# Substitutions in a minibinder against GrpE

The target is Protein GrpE from Desulfovibrionaceae.

Target sequence: MVPEEKLPDAETAPETPAEETPATPEDTIERLRAEIAAEADKRLRALAETENLKKRLIKEKEDFQKYATESLVSELIPVLDHLDLALAHGRGNEACKDFVVGVDMTRKAFIDILARHGVTEFGAVGEAFDPETHEAIGVASVAGLAEDAVAQVVQRGYLLRGRLLRPAKVMVNKAQ

Starting minibinder sequence: GFHFKKEVEEFLDFFLRAFKGHPAEIVRSLLQLLMVDFVRALRNVGASPEDIRELRRLFERAIRSV

A model of the two together, with the target as the first chain:
């Protein structure tokens, strides 16, 4: 194996320690105080970061719940259409009178539930035609209505908290 | 339950009161058609299978009570 060499004199070893040693109790106290302050600052920043994350997660949860509710309410609008079809079919039939009352009560209860979640129903005869919220599918002539008023509501329109879910489909009044 | 469960329960309670005394088979048929609409709505918004099963149980309970 390699011959045993006389070890070099420790002269190549630094006499200076690799790191400083405390020279006095006062120097040690100063260093420890600085370390305590640094750790307290790190802890304070970590607590602030945790609180900010908590606030963000709470807001994200609230936003998700609001979006999920609004999406579901939008998908339930066809239930109102089906109830409206049942009402339209039954009103011309005396044998269905009590059934029509039940459907009408059910529709009113359902729209009241949806209204608590921000649904607004619109589209009534006599309203001024508004191309932002109405879809004209034809013209009619109705005495006593203003030019370009809604003459007939073919399908009701709905807003959700001011956002248009769908326009009302209407016939527009035009003078003959 | 799902976050719209109380609203569905309220709707079904009103429905059953509104149709009290009507022929049971007609009322059950209408409830089944409405259940299809509600299930479709839940699926379209990505509701879990567990939530859809709970919705079906609410309607099936109402149907049995007719």
């Amino acid at each position: 194996m390699v011959p045993e060499e006389k070890l070099p004199d420790a002269e190549t070893a630094p006499e200076t320690p690799a790191e400083e040693t405390p020279a006095t109790p006062e120097d040690t106290i100063e260093r420890l105080r600085a370390e305590i302050a640094a750790e307290a600052d790190k802890r304070l920043r970590a607590l602030a970061e945790t609180e900010n994350l908590k606030k963000r997660l709470i807001k994200e949860k609230e936003d998700f719940q609001k979006y999920a509710t609004e999406s579901l309410v939008s998908e339930l609008i066809p239930v109102l259409d089906h109830l409206d079809l049942a009402l339209a079919h039954g009103r011309g039939n005396e044998a269905c009178k009590d059934f029509v009352v039940g459907v009408d009560m059910t529709r009113k209860a359902f729209i009241d539930i949806l209204a608590r979640h921000g649904v607004t129903e619109f589209g009534a005869v006599g309203e001024a035609f508004d191309p932002e919220t109405h879809e004209a599918i034809g013209v009619a002539s109705v005495a006593g209505l203003a030019e370009d008023a809604v003459a007939q509501v073919v399908q009701r329109g709905y807003l959700l908290r001011g956002r248009l879910l769908r326009p009302a489909k209407v016939m527009v009044n035009k003078a003959q | 339950g799902f976050h719209f469960k109380k609203e569905v329960e309220e709707f079904l309670d009103f429905f059953l009161r509104a149709f009290k005394g009507h022929p049971a088979e007609i009322v059950r048929s209408l409830l089944q058609l409405l259940m299809v609409d509600f299930v479709r709505a839940l699926r379209n918004v990505g509701a879990s299978p567990e939530d859809i099963r709970e919705l079906r149980r609410l309607f099936e309970r109402a149907i049995r009570s007719v």

Nothing here is measured in a lab: every structure and every effect is a computational prediction.

1. F4Y+F15S is evaluated for its effect on binding, and the prediction is unfavorable. In a binder loop, F4 nestles against target residues L72, V73, L76 and H117, whereas Y4 keeps only L72. In the binder's first helix, F15 rests on target T106, which S15 hardly reaches. Either loss could be responsible. The starting design remains the parent sequence, the best so far and the base for the next step.

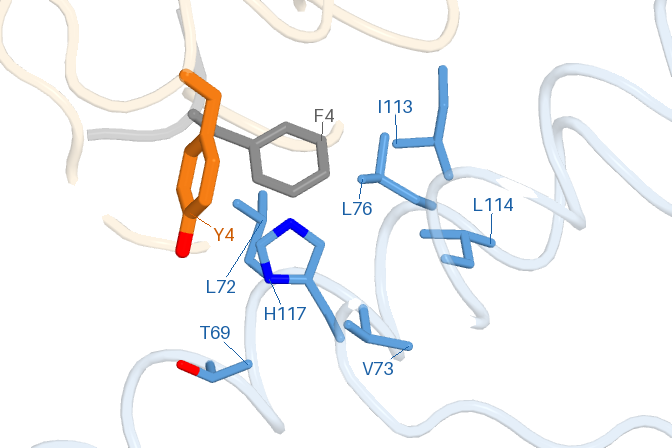
F4Y beside target L72, V73, L76 and H117, with the old side chain in gray, the new one in orange and target residues in blue. In every panel, a dashed line is a polar contact in that particular model; the discussion ignores those that don't recur across predictions.

2. Next to the parent sequence, the F19N variant is predicted to bind better. F19, in the first helix, lies against target F99, G102 and V103. N19 keeps only G102 of these but adds a hydrogen bond to target T106. A small amide that pairs with the threonine hydroxyl may suit this spot better than a bulky ring. F19N is carried forward.

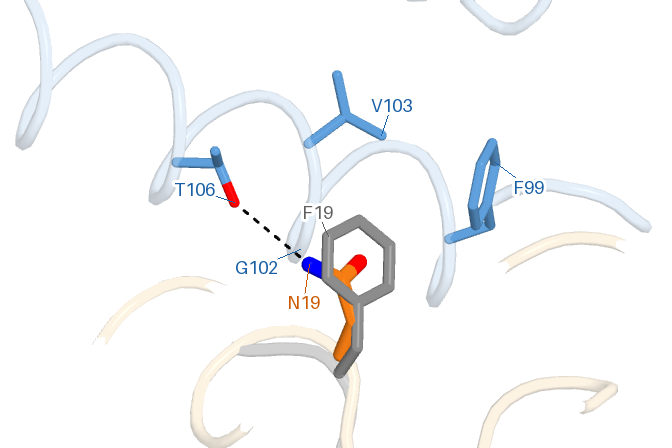
F19N with target F99, G102, V103 and T106.

3. The E7Q+A18Q pair severely compromises predicted affinity. Both positions lie in the first helix. E7 touches target I113 and H117 and hydrogen bonds to the histidine, while Q7 retains only I113. Q18 keeps the alanine's contact with target M105 and adds G102. The lost hydrogen bond is a plausible cause, though the two substitutions are not separated. Neither is kept.

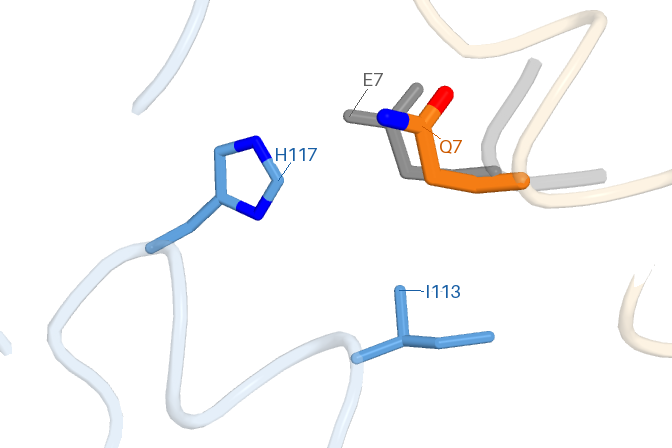
E7Q with target I113 and H117.

4. Let's talk about F38V. It is predicted to hurt binding badly. From the binder's second helix, F38 reaches a hydrophobic patch formed by target L76, V79 and F110, whereas V38 only grazes L76. Binder residues H3, F4 and E10 also lose contacts, although F11 gains target I113. Valine is hydrophobic too, but probably too short to fill this space, and F38 stays.

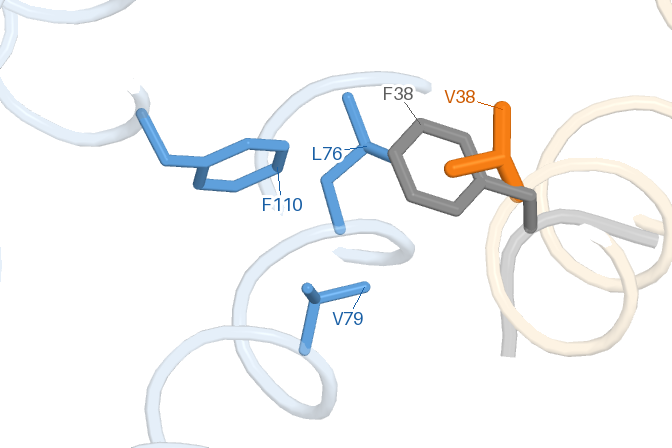
F38V with target L76, V79 and F110.

5. For H3L, the computed call on binding is favorable. The loop residue H3 touches target T69 and forms a hydrogen bond with it. L3 gives that up and settles against target A68 and L72. Covering these two nonpolar side chains appears to be worth more than the polar contact it replaces. H3L joins F19N in the parent sequence.

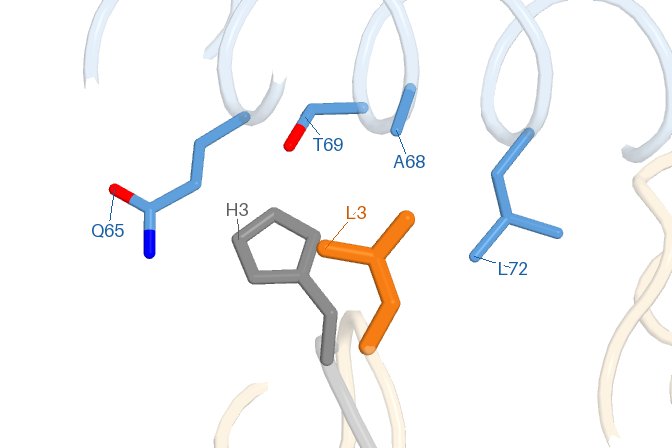
H3L with target Q65, A68, T69 and L72.

6. Compared with the parent sequence, H22S+L33I is expected to bind better. In the loop between the binder's helices, H22 touches target D98 and F99 and hydrogen bonds to the D98 backbone. S22 bonds to the F99 backbone instead and stays against that residue. In the second helix, I33 meets target H82, where L33 has no lasting contact, and binder L30 picks up target F99. The gain could come from either substitution or both, and both are carried forward.

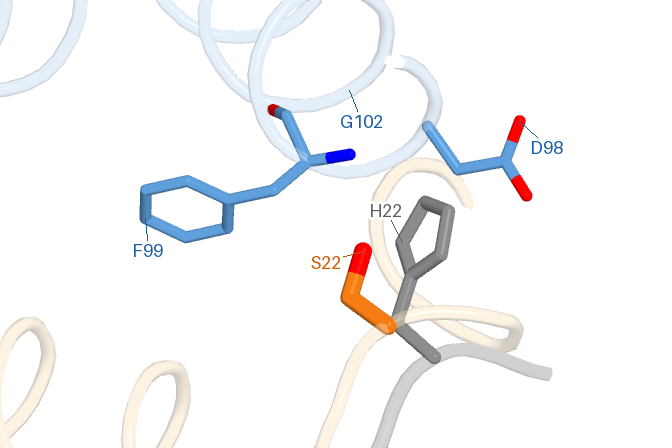
H22S with target D98, F99 and G102.

7. The F4H substitution sharply reduces predicted affinity. In the parent sequence, F4 sits among target T69, L72, V73, L76 and H117. The variant cannot be placed reliably on the target, so its contacts are unknown. A smaller, more polar ring is probably a poor match for this largely hydrophobic pocket. F4 is retained.

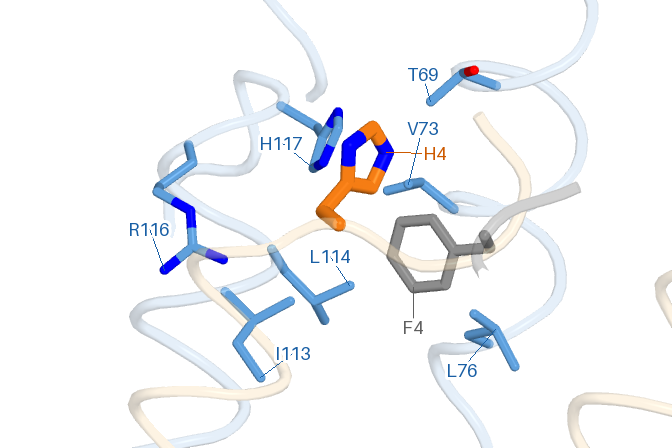
F4H laid onto the parent sequence's pose, with target T69, V73, L76 and H117.

8. Consider L3P+K20A. It leaves predicted binding about the same. L3 leans on target A68 and L72, while P3 only brushes A68 and T69. Binder loop position 20 makes no consistent contact as either lysine or alanine, which fits a neutral result, but the contacts do not explain why the looser fit at position 3 is tolerated. The parent sequence is unchanged.

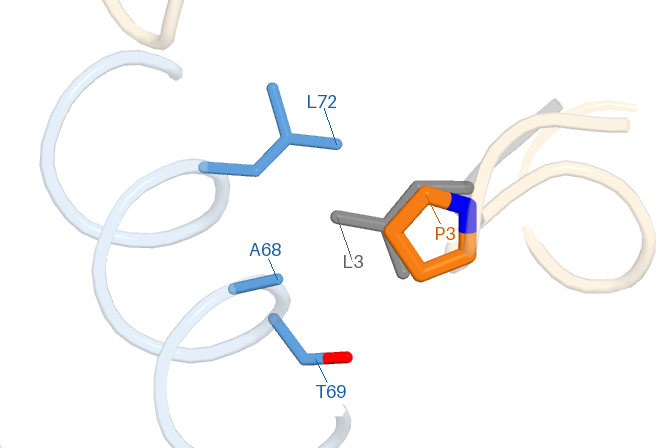
L3P with target A68, T69 and L72.

9. A18F is assessed for its effect on binding, and the prediction is neutral. A18, in the first helix, touches only target G102, and the phenylalanine extends this to M105 and T106. Meanwhile, binder F14 loses those same two residues and gains target I113. The new ring may simply take over surface that its neighbor already covers. A18 stays.

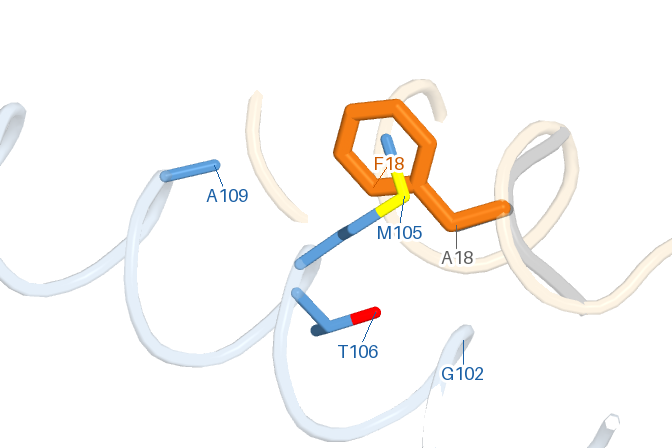
A18F with target G102, M105, T106 and A109.

10. Next to the parent sequence, the F11R variant is predicted to bind far worse. F11 projects from the first helix onto target T106 and F110, and with arginine there, no trustworthy bound arrangement emerges. The likely problem is that a flexible, charged side chain replaces an aromatic ring in a mostly nonpolar part of the interface. The substitution is dropped.

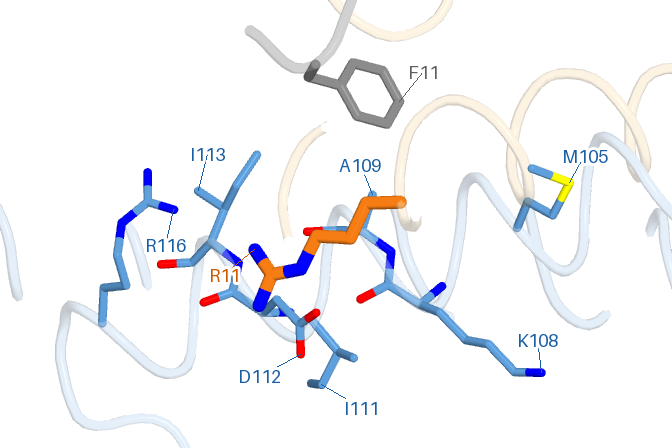
F11R laid onto the parent sequence's pose, with target M105, A109, D112 and I113.

11. On its own, L3P leaves predicted affinity essentially intact. The leucine's packing against target A68 and L72 gives way to glancing proline contacts with A68, T69 and L72. This agrees with step 8 and suggests that close packing is not the whole reason for the gain in step 5. This loop position may just prefer a nonpolar residue to histidine. L3 remains in the parent sequence.

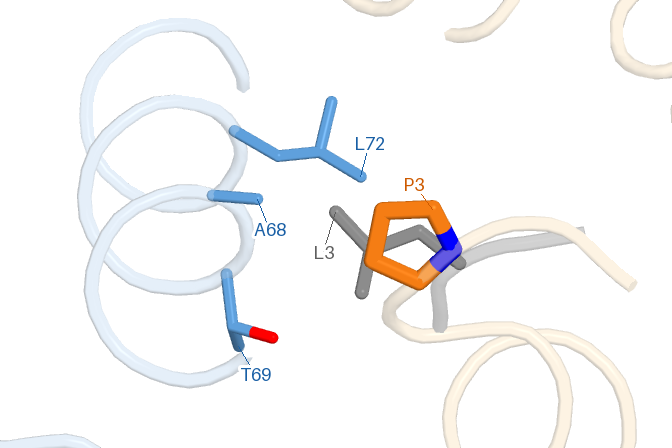
L3P beside target A68, T69 and L72.

12. Let's turn to F4N. It is expected to hurt binding greatly. The phenylalanine bridges target T69, L72, V73 and L76 on one side and H117 on the other, while the asparagine variant has no dependable placement. The same exchange helps at binder position 19, where the amide finds a hydrogen bond partner, but this pocket seems to need a large nonpolar group. F4N is set aside.

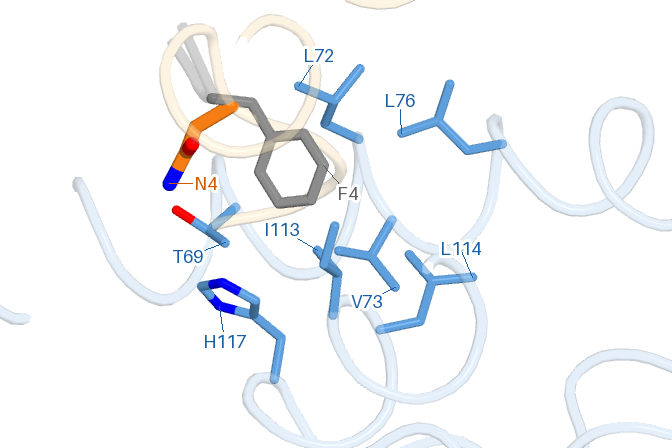
F4N laid onto the parent sequence's pose, with target L72, V73, L76 and H117.

13. For F4Y+N19Y, the computed call on binding is strongly unfavorable. The pair alters both the loop ring in the pocket around target L72 and L76 and the first-helix asparagine that bonds to target T106. The resulting complex is too uncertain to give contacts. An added hydroxyl may fit poorly at position 4, and a large ring at position 19 may undo the gain of step 2, but neither effect is isolated. Both substitutions are discarded.

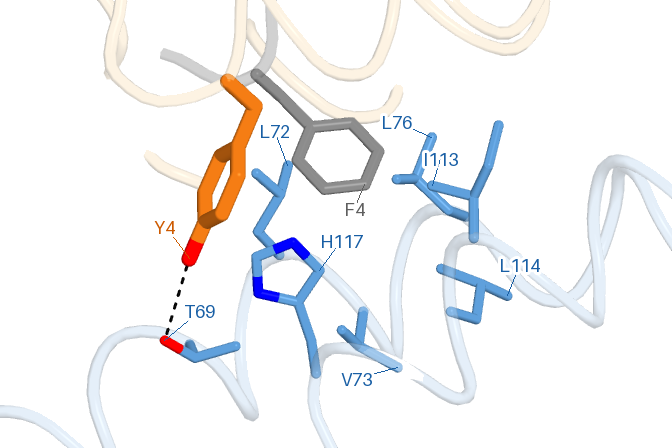
F4Y with target T69, L72, V73, L76 and H117.

14. Against the parent sequence, the F15S variant is modelled as binding far worse. F15 has just one partner, target T106, yet with serine in this first-helix position the binder finds no convincing seat. The ring may also support the binder's own fold. F15S could therefore account for some of the milder loss in step 1, although that step uses a different parent sequence. F15 is kept.

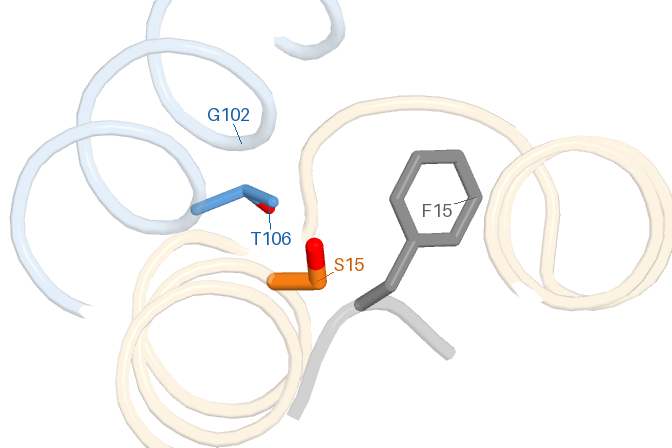
F15S laid onto the parent sequence's pose, with target G102 and T106.

15. The V27W substitution severely compromises predicted affinity. V27, in the second helix, touches target F99, as do binder residues S22, I26 and L30. The tryptophan variant yields no reliable complex to inspect, but its much larger side chain probably crowds this cluster or disturbs the packing between the binder's helices. V27 stays.

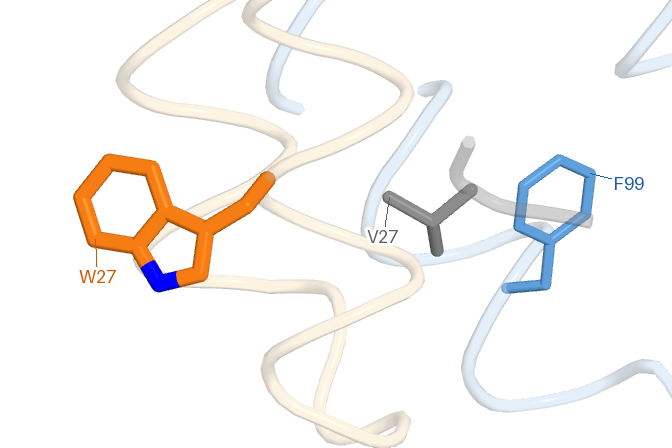
V27W laid onto the parent sequence's pose, with target F99.

The best design overall is the one from step 6, which carries H3L+F19N+H22S+L33I. It is predicted to bind far better than the starting design, and its interface is modelled with confidence.

Final sequence: GFLFKKEVEEFLDFFLRANKGSPAEIVRSLLQILMVDFVRALRNVGASPEDIRELRRLFERAIRSV

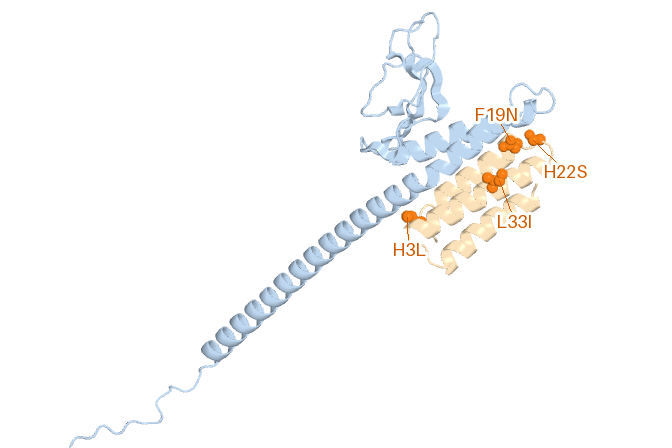
The whole final complex, with the target in pale blue, the binder in pale orange and the side chains that differ from the start as orange spheres.

Against this helical surface of GrpE, the predictions favor a binder built around four phenylalanines. F4 fills the pocket at target L72, V73, L76 and H117, F11 covers T106 and F110, F15 rests on T106, and F38 spans L76, V79 and F110. Every variant that replaces one of them fares worse.

Around that core, the predictions favor compact polar residues with hydrogen bond partners: N19 at target T106, and S22 at the target F99 backbone, the latter tested only together with I33 against target H82. Binder E7, bonded to target H117, also looks worth keeping. Three further polar links are present but untested, from binder E10, D37 and N44 to target R116, H82 and E75 respectively. At binder position 3, leucine beats histidine, and proline does about as well as leucine.

The predictions argue against polar or charged replacements for the four core rings, a short side chain at binder position 38 and a very bulky one at position 27. Extra bulk at position 18 brings no expected gain, so a side chain that touches more of the target does not necessarily make a better design.